# Shaping a minibinder against a DUF7674 domain protein

The target is a DUF7674 domain-containing protein from Chloroflexota, and the sequence used here may be a single domain of it.

Target sequence: MSTWKRIAVQLFPEYSSGLDAFQKPHMNIYQVFFRFEEDIDKYIEANNQEILAKIFKFTEWCFEQRKSNRDIWNAAATAFLEHLADKDERAEIIPLWVKPDVFLDMKDEFKKRRERKGVGKFQILLKKYNQANSTNFQE

The binder was a 91-residue minibinder that met a helical surface of the target through its own helices 1 and 4.

Starting binder: GEELRFLLKNLGEELEDFIRKVKIMNIPYPKEDLKEIERIAKEVPNSKNPLKYAKRLREIFAKMDDYPVRPIKRNALEAIKEVEKEIKKEQ

This is the structural model for those sequences.
């Protein structure tokens, strides 16, 4: 079992049952992140801090593996992180959960996706992000 | 109107995102279908007949099996739906 899969299975007993349980042989890293993307709205609505913290801890670890395992970095970016910008409710958690080095790397994609939802919506996110994280990122 | 033009621009961008994800994940959809989606992505923002494109896109997507945990097609299908709704309102 790969390192990322062992970590995911250990961190997420919530995903240990059913046809797409994380331990199943057919589950790859993209499918894991797609499940987080599919479920994130209910975790936000419920304000489930515990599972949000675990999801973002795992996401950050995967994103940090860019040099050693580009696939798990790419899955974190394309299957999950970029989709945080798809909805207003999701975008509100970016200043809380996405660390500055990740935000900077994702900034252009976040801008593209927020602007699809309305002119000026990226500027709103950026201002909130800079306030919450004491950064001075620019468009 | 202006709202329809905005929605058509967004549809083009969602189709480009779909193509990008198919390429990144090496999903073996037929190349002819991917080329047609790519062509439509470029043309649809300035189209004077967007229902023709919406119909064609639905035909192409209907032939494509869902990739596991189906967010790949979800945003594009939602963008098609928003265009169709807006055209109905203007009629």
């Amino acid at each position: 079992m790969s390192t990322w899969k062992r970590i995911a299975v250990q961190l997420f007993p919530e995903y240990s049952s059913g046809l797409d349980a994380f331990q199943k042989p057919h589950m790859n890293i993209y499918q894991v992140f797609f499940r987080f993307e599919e479920d994130i709205d209910k975790y936000i609505e419920a304000n489930n801090q515990e599972i949000l913290a675990k999801i973002f801890k795992f996401t950050e670890w995967c994103f940090e593996q860019r040099k050693s395992n580009r696939d798990i970095w790419n899955a974190a970016a394309t299957a999950f992180l970029e989709h945080l910008a798809d909805k207003d409710e999701r975008a509100e958690i970016i200043p809380l959960w996405v660390k500055p080095d990740v935000f900077l790397d994702m900034k252009d994609e976040f801008k593209k996706r927020r602007e699809r939802k309305g002119v000026g919506k990226f500027q709103i996110l950026l201002k909130k992000y800079n306030q919450a994280n004491s950064t001075n990122f620019q468009e | 109107g202006e709202e329809l033009r905005f929605l058509l621009k967004n549809l083009g961008e969602e189709l480009e995102d779909f193509i990008r994800k198919v390429k990144i994940m090496n999903i073996p959809y037929p190349k002819e279908d991917l080329k047609e989606i790519e062509r439509i992505a470029k043309e649809v923002p300035n189209s004077k007949n967007p229902l023709k494109y919406a119909k064609r896109l639905r035909e192409i997507f209907a032939k494509m099996d869902d990739y596991p945990v189906r967010p790949i097609k979800r945003n594009a299908l939602e963008a098609i739906k928003e265009v169709e709704k807006e055209i109905k309102k203007e009629q």

The site included the target's aromatic Y30 and F34, a polar stretch around T78, E82 and H83, and a charged region containing E109, K112, R113 and R116. None of these binders was made or assayed; all structures and effects on binding are predictions. Each design changed one binder residue in the best design so far, the incumbent, and was compared with it.

## Around the target's F34 and R116

Y67F, in helix 4, was predicted to be neutral. The tyrosine had only grazed the target's N28 and F34, while phenylalanine settled against its Q31. The hydroxyl apparently added little in this pose, and the starting binder remained the incumbent.

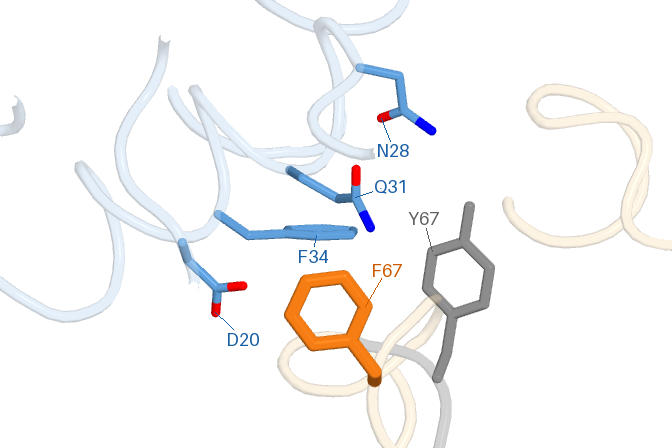
Y67F beside target D20, N28, Q31 and F34, with the old side chain gray, the new one orange and target residues blue. Only one of the repeated predictions is pictured each time, with dashes for its possible hydrogen bonds; a bond that most other predictions lack is treated as absent in the text.

With E14R, in helix 1, predicted binding was far weaker. The glutamate had formed a salt bridge with the target's R116. The arginine variant could not be placed with confidence, so its contacts are unknown, though repulsion between positive charges is a plausible cause.

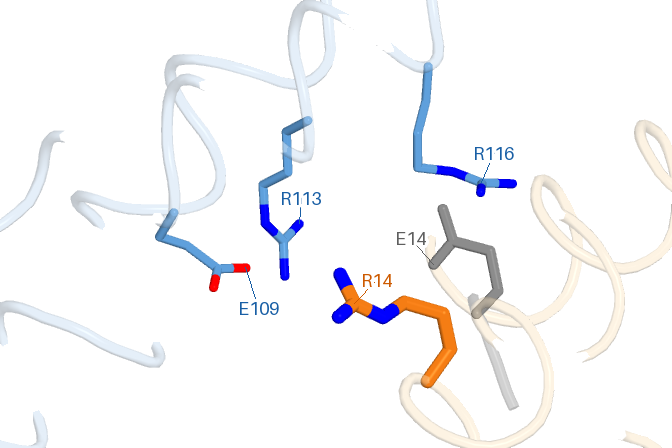
E14R with target E109, R113 and R116.

E13G, one position earlier, raised predicted affinity and became the incumbent. Glutamate had lain against the target's R116 and paired with its charge, whereas glycine hydrogen-bonded to R116 through the backbone. Removing the side chain may have let the arginine approach the helix more closely, a benefit that outweighed the salt bridge.

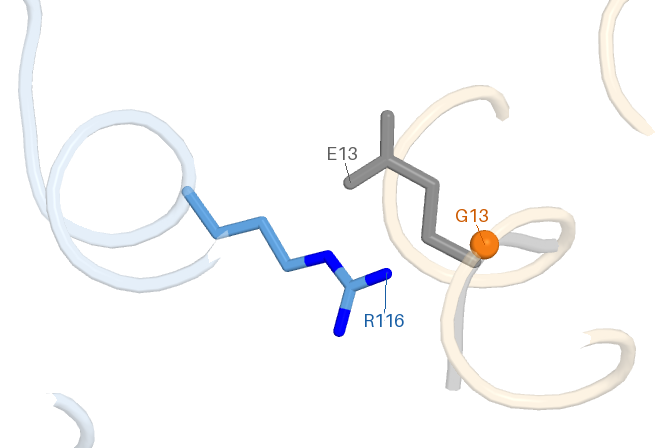
E13G with target R116.

P71M, in helix 4, gave a far better predicted binder and was carried forward. Proline had rested on the target's F34; the longer, flexible methionine covered both F34 and E38. The binder's Y67 also gained packing on F34 and hydrogen bonds to the target's N28 and Q31 backbone, while its R70 lost a salt bridge with E38. Fuller burial of the aromatic ring probably contributed, along with these shifts.

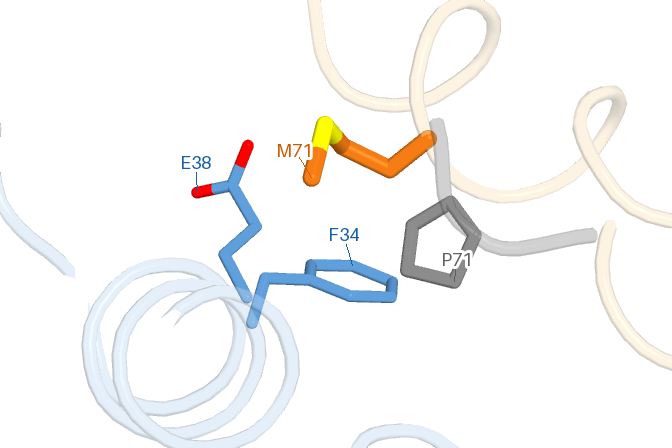
P71M with target F34 and E38, the old binder laid onto the new pose.

Y67P ranked lower than this new incumbent. Tyrosine had by now been lying against the target's Q31 and F34 as well as making its hydrogen bonds, and proline kept no lasting contact. It is probably too short to stand in for the ring.

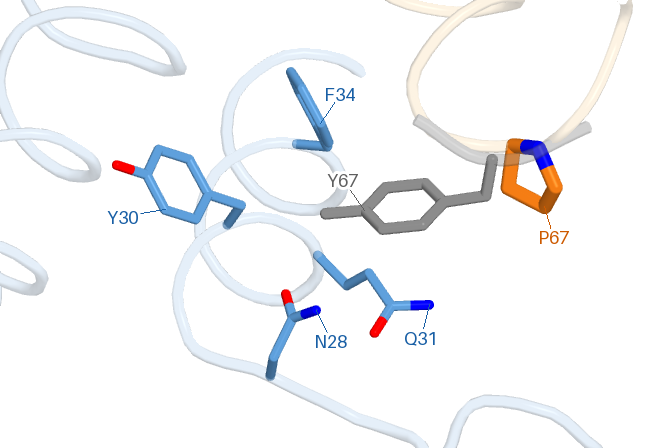
Y67P with target N28, Y30, Q31 and F34.

Back in helix 1, N10E was predicted to be deleterious. Asparagine had leaned on the target's R116 and hydrogen-bonded to its backbone. Glutamate kept the packing and found a salt bridge with the target's K117, which the binder's F6 also came to touch, but the hydrogen bonds from positions 10 and 13 to R116 disappeared. An amide can donate to a backbone carbonyl and a carboxylate cannot, which may explain the poor trade.

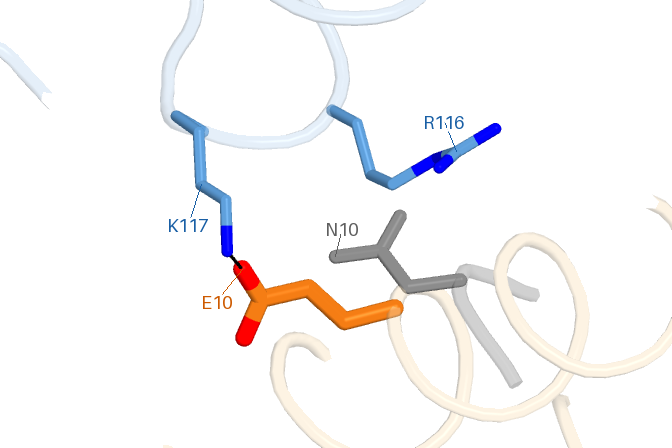
N10E with target R116 and K117.

Predicted affinity fell sharply with E14S. The short, uncharged serine hardly reached the target's R116, and the salt bridge was gone. The binder's N10 shifted from R116 to K117, while its D17 lost a salt bridge with K112 and came near the like-charged E82. The glutamate seemed to hold this whole region in place.

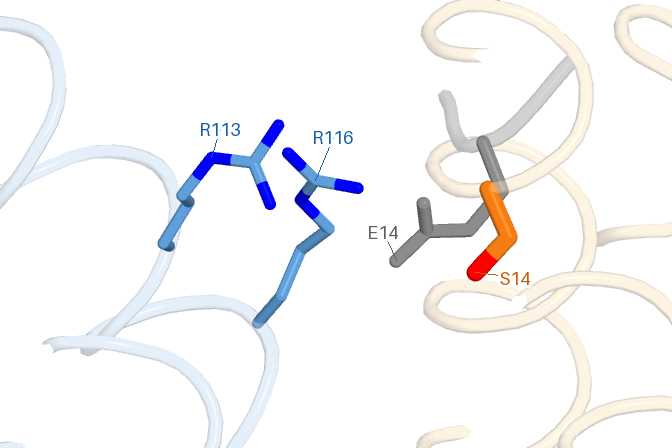
E14S with target R113 and R116.

## Where helix 1 crosses T78, E82 and Y30

K21Q made a poorer predicted binder. The lysine had packed against the target's T78, hydrogen-bonded to the T78 backbone and to H83, and formed a salt bridge with E82. Glutamine retained only the backbone hydrogen bond. Relief from the like charge of the target's nearby R113 apparently did not compensate.

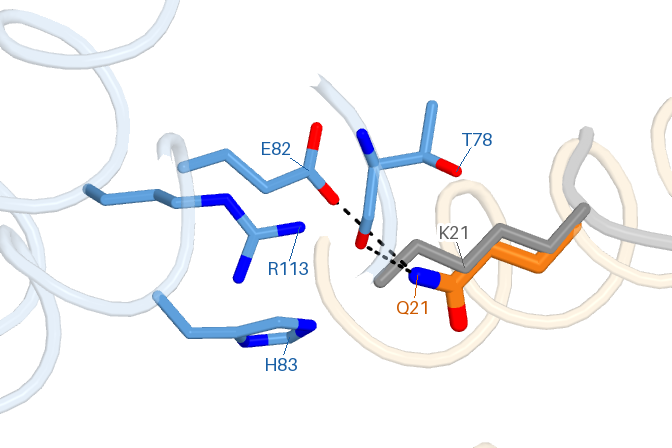
K21Q with target T78, E82, H83 and R113.

M25L, a turn further along, ranked far lower. Methionine had spanned the target's Y30 and F34, but the shorter, branched leucine reached only Y30. Further away, the binder's F6, N10 and G13 lost contacts with R116, as F6, N10 and E14 engaged K117. This suggests that even a conservative hydrophobic swap here can reseat the helix.

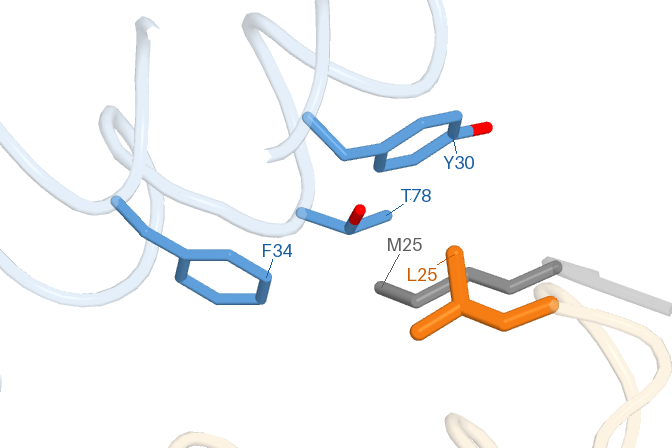
M25L with target Y30, F34 and T78.

Under K21R, predicted binding was much weaker. Arginine preserved the links to the target's E82 and H83 and remained near R113, but lost both the packing and the hydrogen bond at T78. Elsewhere, the binder's E14 gained a salt bridge with R113 and its Y67 let go of N28. Taken with the glutamine result, this suggests that the position needed lysine's slender shape as well as its charge.

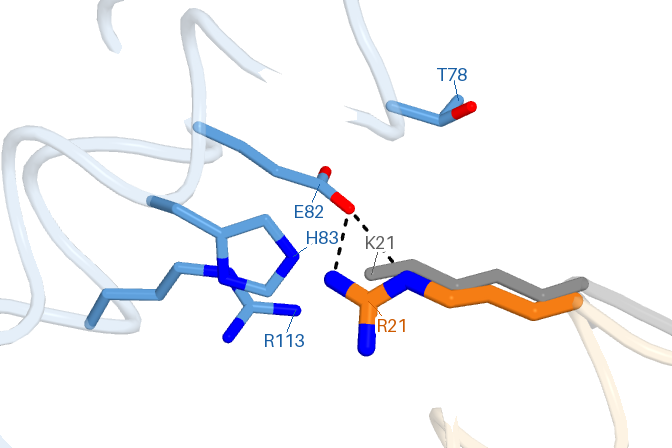
K21R with target T78, E82, H83 and R113.

## The Q31 edge and the R116 side chain

Y67D, in helix 4, caused a large drop in predicted affinity. Aspartate merely brushed the target's Q31, giving up tyrosine's hydrogen bonds and its packing on Q31 and F34. Since phenylalanine had been tolerated in the starting binder and proline had ranked lower, the aromatic ring looked like the important feature.

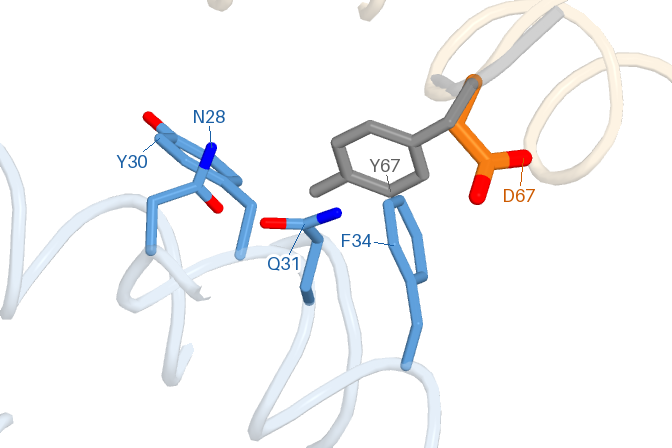
Y67D with target N28, Y30, Q31 and F34.

E14F was predicted to be strongly deleterious. Phenylalanine lay against the target's R116, as aromatic rings often do with arginine, but could not replace the salt bridge. Positive, small polar and aromatic replacements had all fared badly, pointing to a need for negative charge at binder position 14.

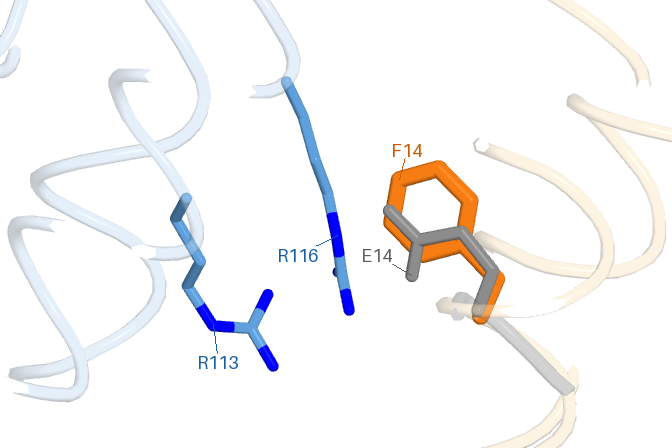
E14F with target R113 and R116.

G13K produced a much poorer predicted binder. Lysine packed on the target's R116, and the backbone hydrogen bond seen with glycine vanished. Glutamate had also ranked below glycine, so a long side chain of either charge probably got in the way, with lysine perhaps adding repulsion.

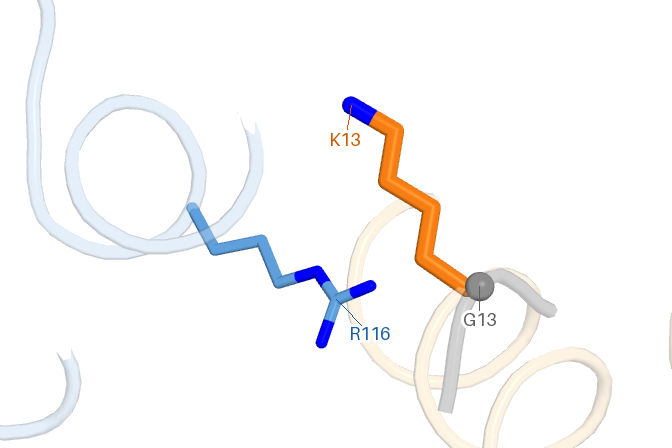
G13K with target R116.

## Along helix 4 and at the start of helix 1

With P68M, in helix 4, predicted binding was stronger, and this design became the incumbent. Proline had scarcely met the target's F34, whereas methionine lay across Y30 and F34. The binder's I24 also came onto Y30, and its Y67 exchanged the hydrogen bonds to N28 and Q31 for one to E38. As at position 71, more nonpolar cover over the aromatic patch was the likely benefit.

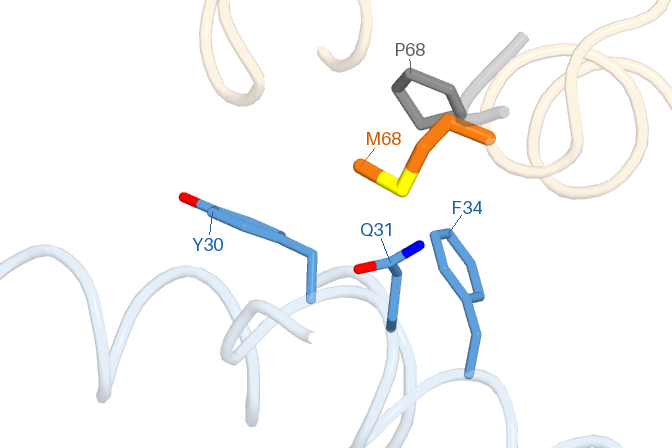
P68M with target Y30, Q31 and F34.

R74I left predicted affinity essentially unchanged and was not kept. The arginine's salt bridge with the target's E37 was lost, and isoleucine found no persistent partner. Meanwhile, the binder's Y67 gained a hydrogen bond to the target's R35 backbone, and its M68 touched Q31. Either the salt bridge was worth little or these gains offset it.

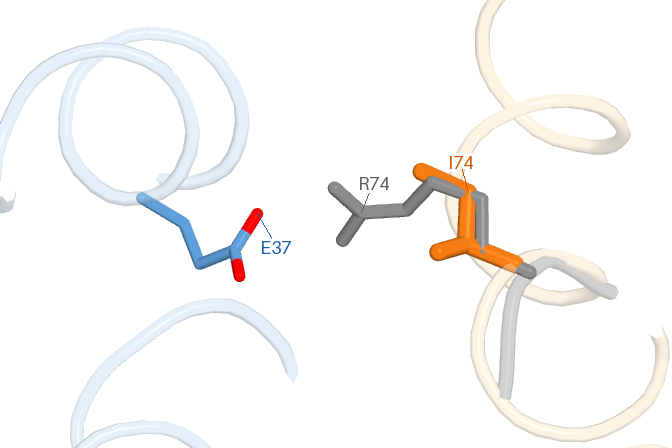
R74I with target E37.

F6Y, near the start of helix 1, ranked about level with the incumbent, which stayed in place. Tyrosine kept phenylalanine's packing on the target's R116 and added hydrogen bonds to the backbone of E115, R116 and G118. The contacts do not explain why these brought no gain.

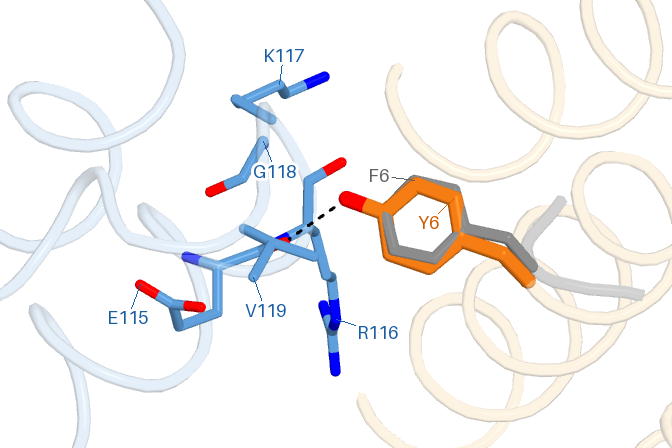
F6Y with target E115, R116, K117, G118 and V119.

## What the target wants from a binder

The best design carried E13G, P71M and P68M. It was a far better predicted binder than the start, and its interface was modelled with confidence.

Final binder: GEELRFLLKNLGGELEDFIRKVKIMNIPYPKEDLKEIERIAKEVPNSKNPLKYAKRLREIFAKMDDYMVRMIKRNALEAIKEVEKEIKKEQ

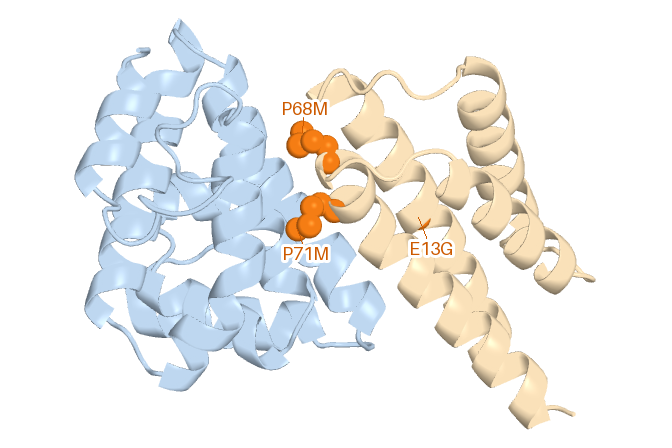
The final complex, with the target pale blue, the binder pale orange and side chains that differ from the start shown as orange spheres.

Over the target's Y30 and F34, the predictions favor long, flexible nonpolar side chains: methionine at binder positions 25, 68 and 71, with an aromatic ring at 67. They disfavor leucine at 25, proline at 67, 68 or 71, and aspartate at 67.

Around the target's R116, they favor glutamate at binder position 14 for the salt bridge, glycine at 13 to leave the backbone accessible, and asparagine at 10 for its hydrogen bond. Loss of the negative charge at 14, a long side chain at 13 and glutamate at 10 are best avoided. Between these regions, binder position 21 is predicted to need lysine, which engaged the target's T78, E82 and H83 together as neither glutamine nor arginine did.

Binder positions 6 and 74 appeared more tolerant, though each saw only one change. Overall, the predictions favor covering the aromatic patch while preserving the precise polar fit of helix 1, and an added salt bridge or hydrogen bond did not by itself promise stronger predicted binding.